The target, a VOC family protein from Sporosarcina (possibly a single domain of it): MLFEKIDTVFIPVRNLDSALHFYVDVLGGTPGWKDDNGVYQAVTFGDTSVTLCTNQHEHEQQTNRSLFSLYTASIVEAQAYLTSHGTDVSNIMEDGAKYLIAQDPDGNRIEVCSY

The starting antibody Fv, with its heavy and light variable domains: VH: DVQLQESGPSLVKPSQTLSLTCSVTGDPITNGAWSWIRKFPGNRLEYMGYVITTGNTRYNPSLKSRISITRDTSKNQYYLDLNSVTTEDTATYYCANNLGEYWGQGTLVTVSA VL: DIVLTQSPATLSVTPGNSVSLSCRASQSEDVVLHWYQQKSHESPRLLIKFTKYLDSGIPSRFSGSGSGTDFTLSINSVETEDFGMYFCQQVNQNSVTFGGGTKLEIK

The predicted pose of the binder on its target:
């Protein structure tokens, strides 16, 4: 197969420190590689990673679509956890699976789902 | 270690605005959520509201018309304003992080003519 | 609005005995609870978060359990330092509410 896997999802952020607090301390991701100039920082979730990047924020338009989705075994616990950590989260919705929409510190939309 | 300290008046007249400050050390208030809780005579706790990393707020619906929570990230402080107070607003006011791990010592505010 | 009903309102116990404190939610949707202790003239202290997880530094004689609408804080072998008020708290996207409390006192 020519395209073997999704390598990463790039996430535009204003401030790496604030973003790392969210993706590492709140979501539980593991910091990975980073570049020498402080523009890129990878954060790993299981076998896949996202890459925080600072060089695109001024030109990004916010969208109403989620950048990626995180799986959780308990959507109710995830919602309470995120709310308690200051994350802006939606009601739990259901369309086949249960899901909610969370926002990172820069307003990037992330789905959290359970099935 | 994170520490929180409430400050403000201990006596407020009815119809006035109750204004309190929470000073936070040991963690930036841009991390996480920061809340106000009050304890009435008779040991009843009421969650008043919180401010999150983006500056957005969430308020207890029973207080929504009267409450404002704001912050000053340069001073690492966040604030409570409760408008149009009555004697029923007499309580000990606490600031805390929203997870409830760290609490201020509490400040008694009496609303009396 | 979710109402949390704590029972009993007062629980008298001899140190060394074990007790269970009840918190019941008014709605059947899944609820996640936190438990707090408050002694006289002190601020509340988080004991149990997310129904069952001990907060850092809390003695292992405390435990939390429950699901649905029925939740329990258990204290195995109550010590004299455990007397005081105990509150449950629920958090969801619409509200944060506390129970009315249970006073744990020496028998």
């Amino acid at each position: 197969m020519l395209f073997e896997k999704i390598d990463t999802v790039f996430i535009p952020v204003r401030n790496l420190d604030s973003a790392l607090h969210f993706y590492v301390d709140v979501l539980g991701g593991t910091p990975g590689w980073k570049d020498d100039n402080g523009v890129y920082q990878a954060v790993t979730f299981g076998d896949t990673s996202v890459t925080l990047c600072t060089n695109q924020h001024e030109h990004e338009q916010q969208t109403n679509r989620s950048l990626f989705s995180l799986y959780t075994a308990s959507i109710v616990e995830a919602q309470a956890y995120l709310t308690s950590h200051g994350t802006d989260v939606s009601n739990i919705m259901e369309d086949g699976a249960k899901y909610l929409i969370a926002q990172d510190p820069d307003g990037n939309r992330i789905e959290v789902c359970s099935y | 270690d994170v520490q929180l300290q409430e400050s403000g008046p201990s006596l407020v007249k009815p119809s006035q605005t109750l204004s309190l400050t929470c000073s936070v050390t040991g963690d930036p208030i841009t991390n996480g959520a920061w809340s106000w809780i009050r304890k009435f005579p008779g040991n009843r706790l009421e969650y008043m509201g919180y401010v999150i990393t983006t500056g957005n707020t969430r308020y207890n619906p029973s207080l929504k018309s009267r409450i404002s929570i704001t912050r000053d990230t340069s001073k690492n402080q966040y604030y409570l304003d409760l408008n149009s107070v009555t004697t029923e607003d007499t309580a000990t006011y606490y600031c805390a992080n929203n997870l409830g791990e760290y609490w201020g010592q509490g400040t008694l505010v009496t609303v009396s003519a | 609005d979710i109402v949390l009903t704590q029972s009993p309102a007062t629980l008298s116990v001899t140190p060394g005995n074990s007790v269970s404190l009840s918190c019941r939610a008014s709605q059947s949707e899944d609820v996640v609870l936190h438990w707090y202790q408050q002694k006289s003239h002190e601020s509340p202290r988080l004991l149990i978060k997310f129904t069952k997880y001990l907060d850092s530094g809390i003695p292992s004689r405390f435990s939390g359990s429950g699901s649905g609408t029925d939740f329990t804080l258990s204290i195995n072998s109550v010590e004299t330092e455990d007397f005081g008020m105990y509150f449950c708290q629920q958090v969801n996207q619409n509200s944060v509410t506390f129970g009315g409390g249970t006073k744990l006192e020496i028998k």

The site centred on a helical stretch of the target, from Val76 to His85, and the following loop, Gly86 to Asn91, with helical Asp17 and His21 alongside. The heavy chain lay against target His21, Thr83, Ser84, Gly86 and Asp88, while the light chain met Val76, Gln79, Ala80, Tyr81 and Asn91. Numbering runs sequentially along each chain and follows no antibody scheme. Every structure and outcome here came from structure prediction, and none was checked by experiment.

The first mutant combined heavy G32D in CDR-H1 with light Y53N in CDR-L2. Heavy Gly32 had grazed target His85 and Gly86, and light Tyr53 had just reached target Glu77. What happened to predicted binding was that it went down. Asp32 made only glancing contacts, and Asn53 had no steady partner. A charge with nothing to pair with may have been costly, though either mutation could have been responsible. The starting sequence remained the working design.

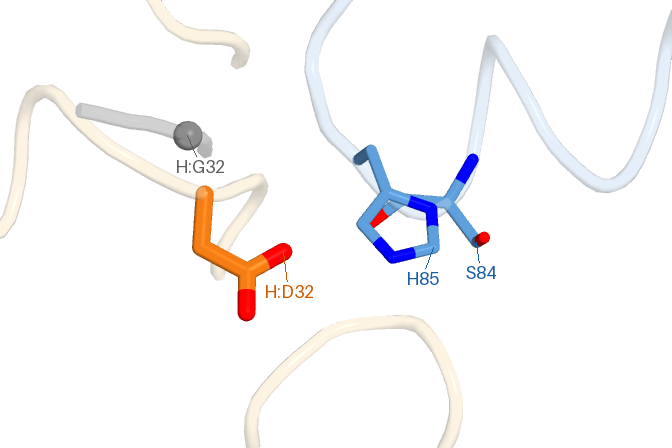
Heavy G32D near target Ser84 and His85, with the old side chain in gray, the new one in orange and target residues in blue. Only one of the repeated predictions is pictured each time, with dashes for its possible hydrogen bonds; the description keeps to bonds found in a majority of the models.

Next came heavy I52N in CDR-H2 with light Y53K. Heavy Ile52 had rested on target Gly86 and Asp88, and light Tyr53 had skimmed target Glu77. With the working design as the baseline, the pair raised predicted affinity. Asn52 kept the Gly86 contact and hydrogen-bonded to Asp88, while Lys53 formed a salt bridge with Glu77. Heavy Thr54 also gained a hydrogen bond to Asp88, and heavy Leu99 settled against target Ser84. Each mutation gave a carboxylate a suitable partner, which probably explained the gain. Both were carried forward.

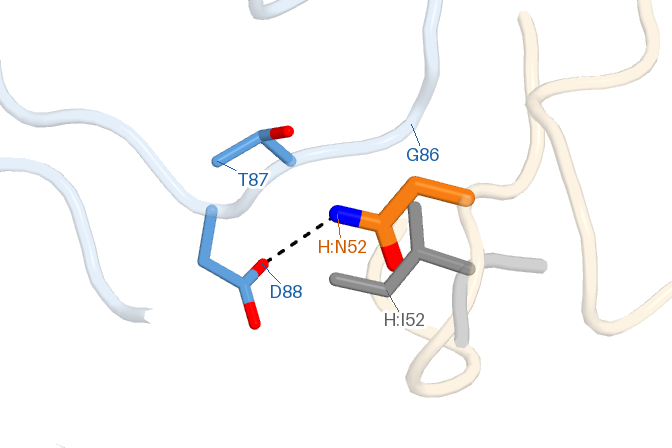
Heavy I52N beside target Gly86, Thr87 and Asp88.

Heavy N52W was paired with light V32E in CDR-L1. Heavy Asn52 had engaged target Gly86 and Asp88, and light Val32 had lain against target Val76 and Ala80. The way I read the prediction, this was a large loss for binding. The model could not place the antibody reliably, so no new contacts could be read. Tryptophan may have crowded the loop, or glutamate may have suited a nonpolar patch beside target Glu77 poorly.

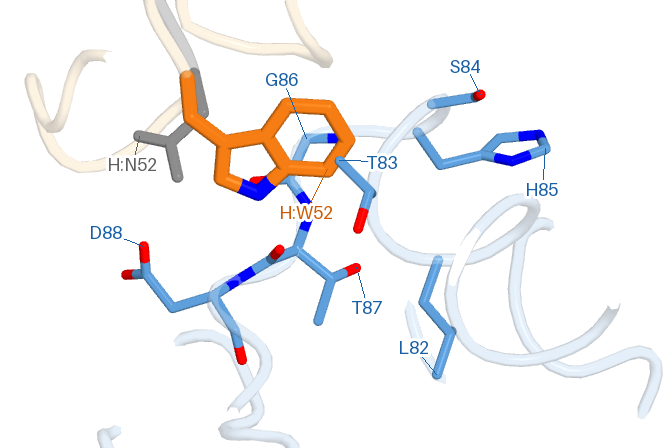
Heavy N52W by target residues Leu82 to Asp88, with the mutant overlaid on the earlier design's pose.

Heavy Y50F and N52E both altered CDR-H2, where Tyr50 had touched target Thr83 and Asn52 had met target Gly86 and Asp88. The combination was a predicted loss for binding. Both new residues lay against Gly86, but the bond from position 52 to Asp88 disappeared, as did heavy Thr53's hydrogen bonds and packing with Gly86. New contacts elsewhere did not compensate. Repulsion between Glu52 and Asp88 was a plausible cause, although the missing tyrosine hydroxyl could also have mattered.

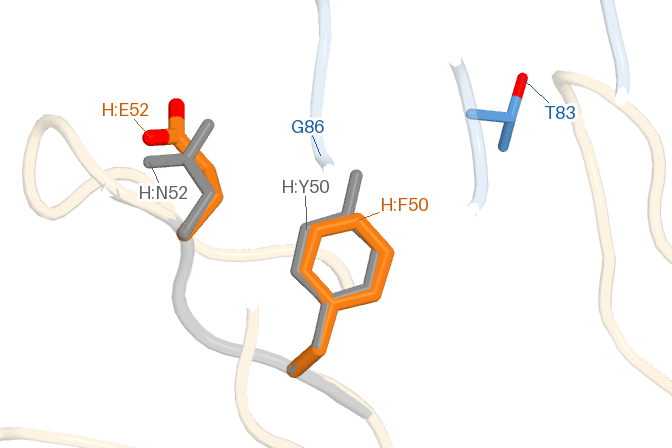
Heavy N52E and Y50F near target Thr83 and Gly86, with the old binder overlaid on the new pose.

Light D30H and V32D changed CDR-L1, where Asp30 had touched target Val76 and Val32 had covered target Val76 and Ala80. The computed call was far worse. No trustworthy binding arrangement emerged. This was the second such result with an acid at light position 32, suggesting that the patch disfavored a carboxylate, though each mutant carried another mutation too.

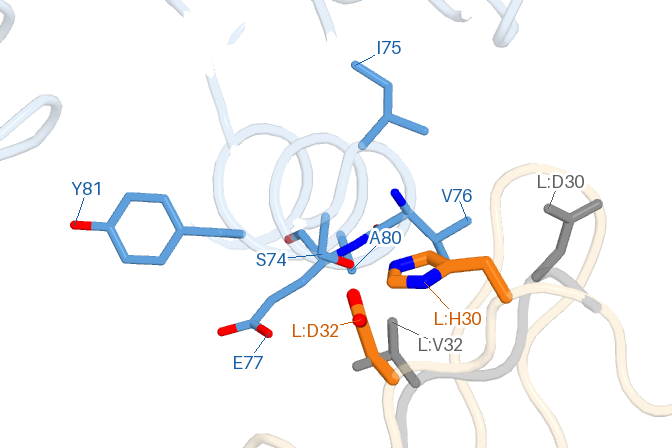
Light V32D and D30H near target Val76, Glu77, Ala80 and Tyr81, with the mutant overlaid on the earlier design's pose.

Heavy G32Y was tested alone, replacing the glycine that had brushed target His85 and Gly86. What happened to modelled binding was that it fell. Despite its size, Tyr32 found no lasting contact with the target. Together with the earlier aspartate, this hinted that the loop benefited from glycine's small size or backbone freedom.

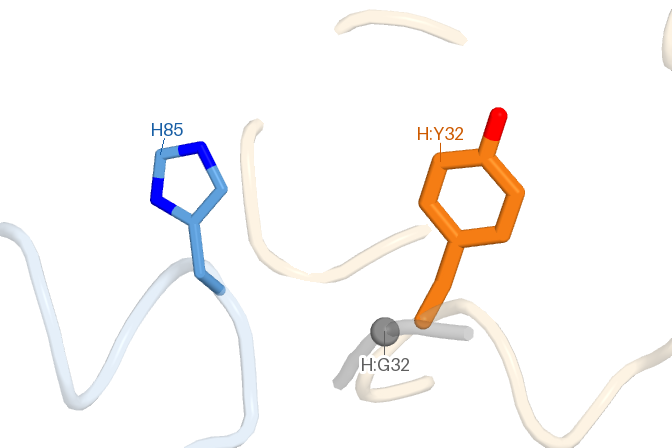
Heavy G32Y near target His85.

Heavy Y50T and N56H returned to CDR-H2. Tyr50 had leaned on target Thr83, and Asn56 had hydrogen-bonded to target Asp88. Relative to the working design, these mutations lowered predicted affinity. His56 preserved the Asp88 bond, but Thr50 had no steady target contact, and a few contacts shifted elsewhere. Removing the aromatic ring may have left the interface less well supported, but histidine's share could not be separated.

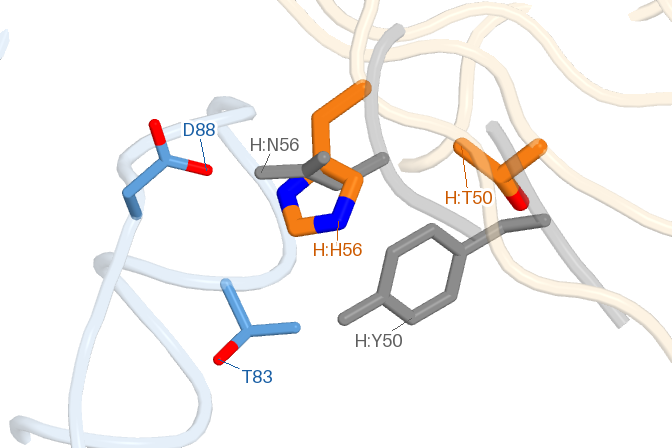
Heavy N56H and Y50T with target Thr83 and Asp88.

The next mutant carried heavy N31R in CDR-H1 and heavy T54S in CDR-H2. Asn31 had by then only skimmed target His21 and His85, while Thr54 had both bonded to and rested on target Asp88. As I see it, the pair was a gain for predicted binding. Arg31 packed against His21, and Ser54 kept the hydrogen bond while giving up the packing. Arginine's longer reach may have helped, and a hydroxyl seemed sufficient at position 54. Both joined the working design, with neither tested alone.

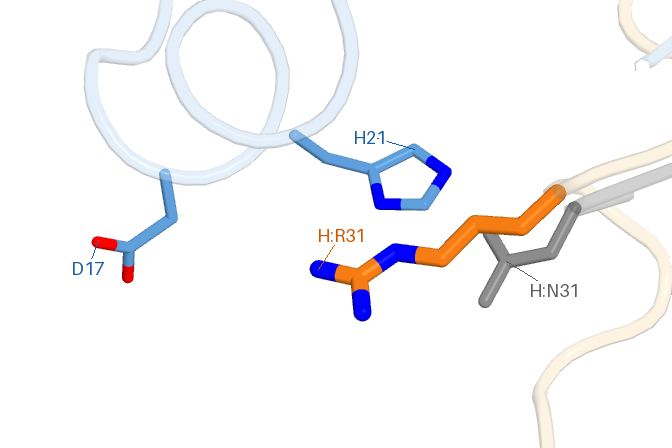
Heavy N31R near target Asp17 and His21.

Heavy N98L changed a CDR-H3 residue that had sat against target Ser84. This mutation was a gain for computed binding. Leu98 covered both Thr83 and Ser84, and light Gln93 gained packing against target Gln79, Val89 and Ser90. Heavy Tyr50 lost its Thr83 contact, and light Gln93 its bond to the backbone of target Ile92. Leucine probably fitted the helix surface better, since even threonine and serine offer carbon atoms to pack against. It was carried forward.

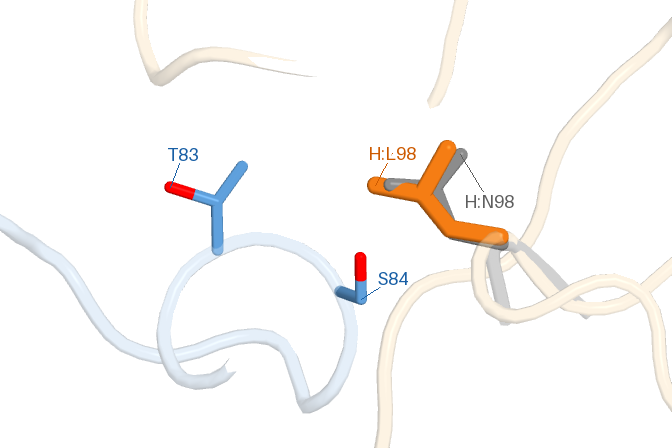
Heavy N98L against target Thr83 and Ser84.

Heavy L99H in CDR-H3 came with light D30M. Heavy Leu99 had touched target Ser84, and light Asp30 had touched target Val76. The predicted verdict was worse. His99 contacted both Ser84 and His85, while Met30 met target Ile92 instead of Val76. Both residues still reached the target, so the contacts did not clearly explain the decline.

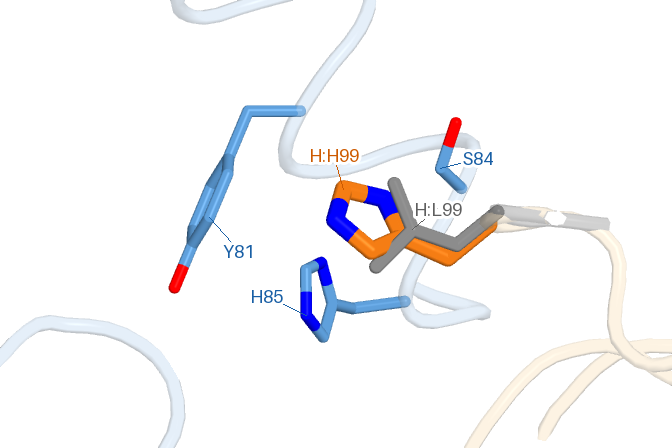
Heavy L99H near target Tyr81, Ser84 and His85.

Heavy S54K and L99P replaced a hydrogen-bond partner of target Asp88 and the leucine lying on target Ser84. Predicted binding went down. Lys54 formed a salt bridge with Asp88, bonded to target Gln103 and the Asp104 backbone, and touched Pro105. Pro99, however, scarcely reached Ser84, while heavy Leu98 lost target Thr83 and light Gln93 lost target Val89. Proline may have distorted CDR-H3 enough to outweigh the new polar contacts, leaving lysine's own value unknown.

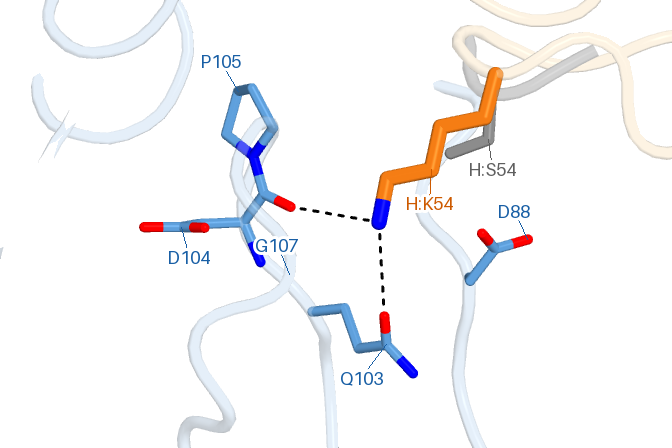
Heavy S54K among target Asp88, Gln103, Asp104 and Pro105.

Heavy R31H and L98N altered the arginine on target His21 and the leucine spanning target Thr83 and Ser84. Against the working design, they sharply lowered expected affinity. His31 still met His21, but Asn98 only brushed the helix, and light Gln93 lost its packing on target Gln79, Val89 and Ser90. This undid the rearrangement seen with N98L and supported leucine's importance, though His31 may have deepened the loss.

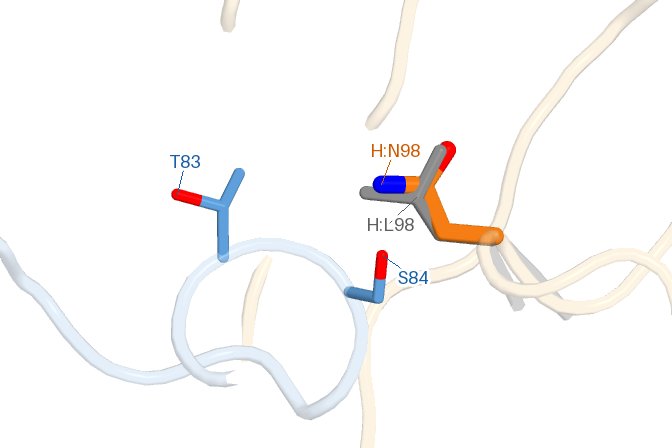
Heavy L98N beside target Thr83 and Ser84.

Light D55Q changed a CDR-L2 residue with no stable target contact. To my eye, it was a non-event for predicted binding. Gln55 also stayed clear of the target, which probably explained why removing the charge mattered little. It was not kept.

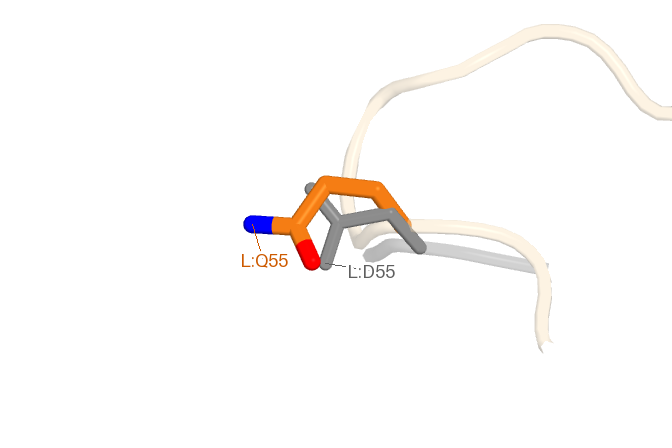
Light D55Q, with no target residue close enough to be drawn.

Light Q93K lay in CDR-L3, where Gln93 had hydrogen-bonded to target Gln79 and Asn91 and packed against those residues, Val89 and Ser90. The mutation was roughly binding-neutral in the model. Lys93 lost the hydrogen bonds but retained the packing, suggesting that a long side chain mattered more here than its polar tip. Glutamine stayed.

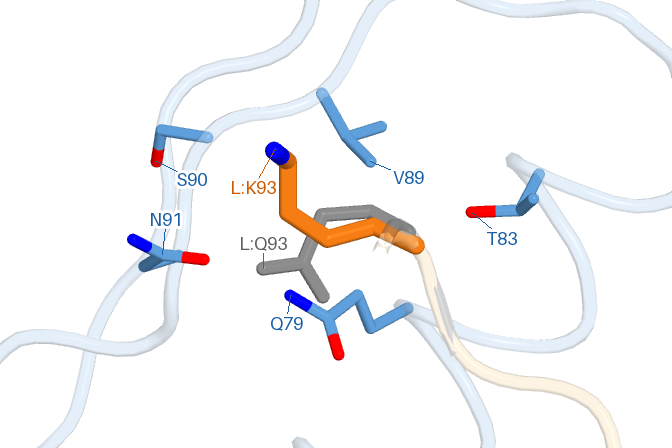
Light Q93K among target Gln79, Thr83, Val89, Ser90 and Asn91.

Heavy N56I and L98F replaced the asparagine bonded to target Asp88 and the leucine on target Thr83 and Ser84. The predicted call was much worse. The model settled on no dependable complex. An isoleucine side chain cannot donate a hydrogen bond, and phenylalanine may have been too bulky against the helix, so either could have contributed.

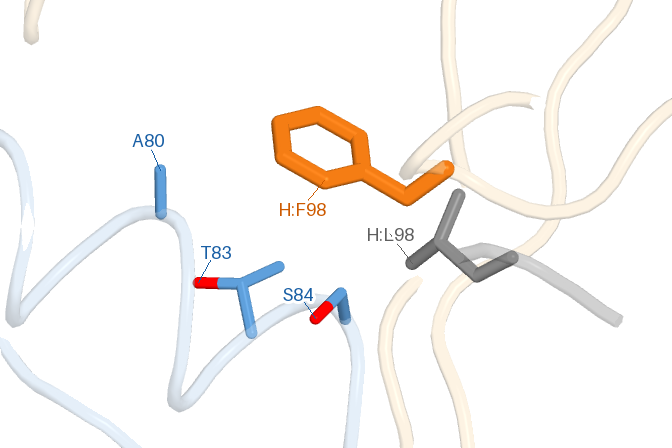
Heavy L98F near target Ala80, Thr83 and Ser84.

The best design overall carried heavy N31R, I52N, T54S and N98L together with light Y53K. It was predicted to bind far better than the start, with a confidently modelled interface.

Its sequence: VH: DVQLQESGPSLVKPSQTLSLTCSVTGDPITRGAWSWIRKFPGNRLEYMGYVNTSGNTRYNPSLKSRISITRDTSKNQYYLDLNSVTTEDTATYYCANLLGEYWGQGTLVTVSA VL: DIVLTQSPATLSVTPGNSVSLSCRASQSEDVVLHWYQQKSHESPRLLIKFTKKLDSGIPSRFSGSGSGTDFTLSINSVETEDFGMYFCQQVNQNSVTFGGGTKLEIK

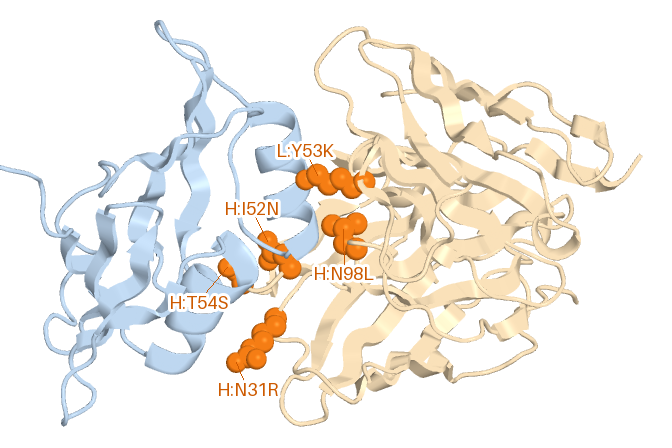
The final complex, with the target in pale blue, the binder in pale orange and side chains that differ from the start as orange spheres.

For this target, the predictions favored compact nonpolar side chains on the helix: leucine at heavy 98 over target Thr83 and Ser84, the best-isolated gain, supported by heavy Leu99, with light Val32 and Phe50 around target Ala80. They favored small hydrogen-bond donors at heavy 52, 54 and 56 around target Asp88, with heavy Thr53 holding the Gly86 backbone. Lysine at light 53 suited target Glu77, arginine at heavy 31 suited target His21, and either glutamine or lysine served at light 93.

The predictions argued against replacing heavy Gly32 with tyrosine or returning heavy 98 to asparagine. On evidence from paired mutations only, they also disfavored acids at light 32 or heavy 52, large aromatics at heavy 52 or 98, isoleucine at heavy 56, and replacing heavy Tyr50 or Leu99.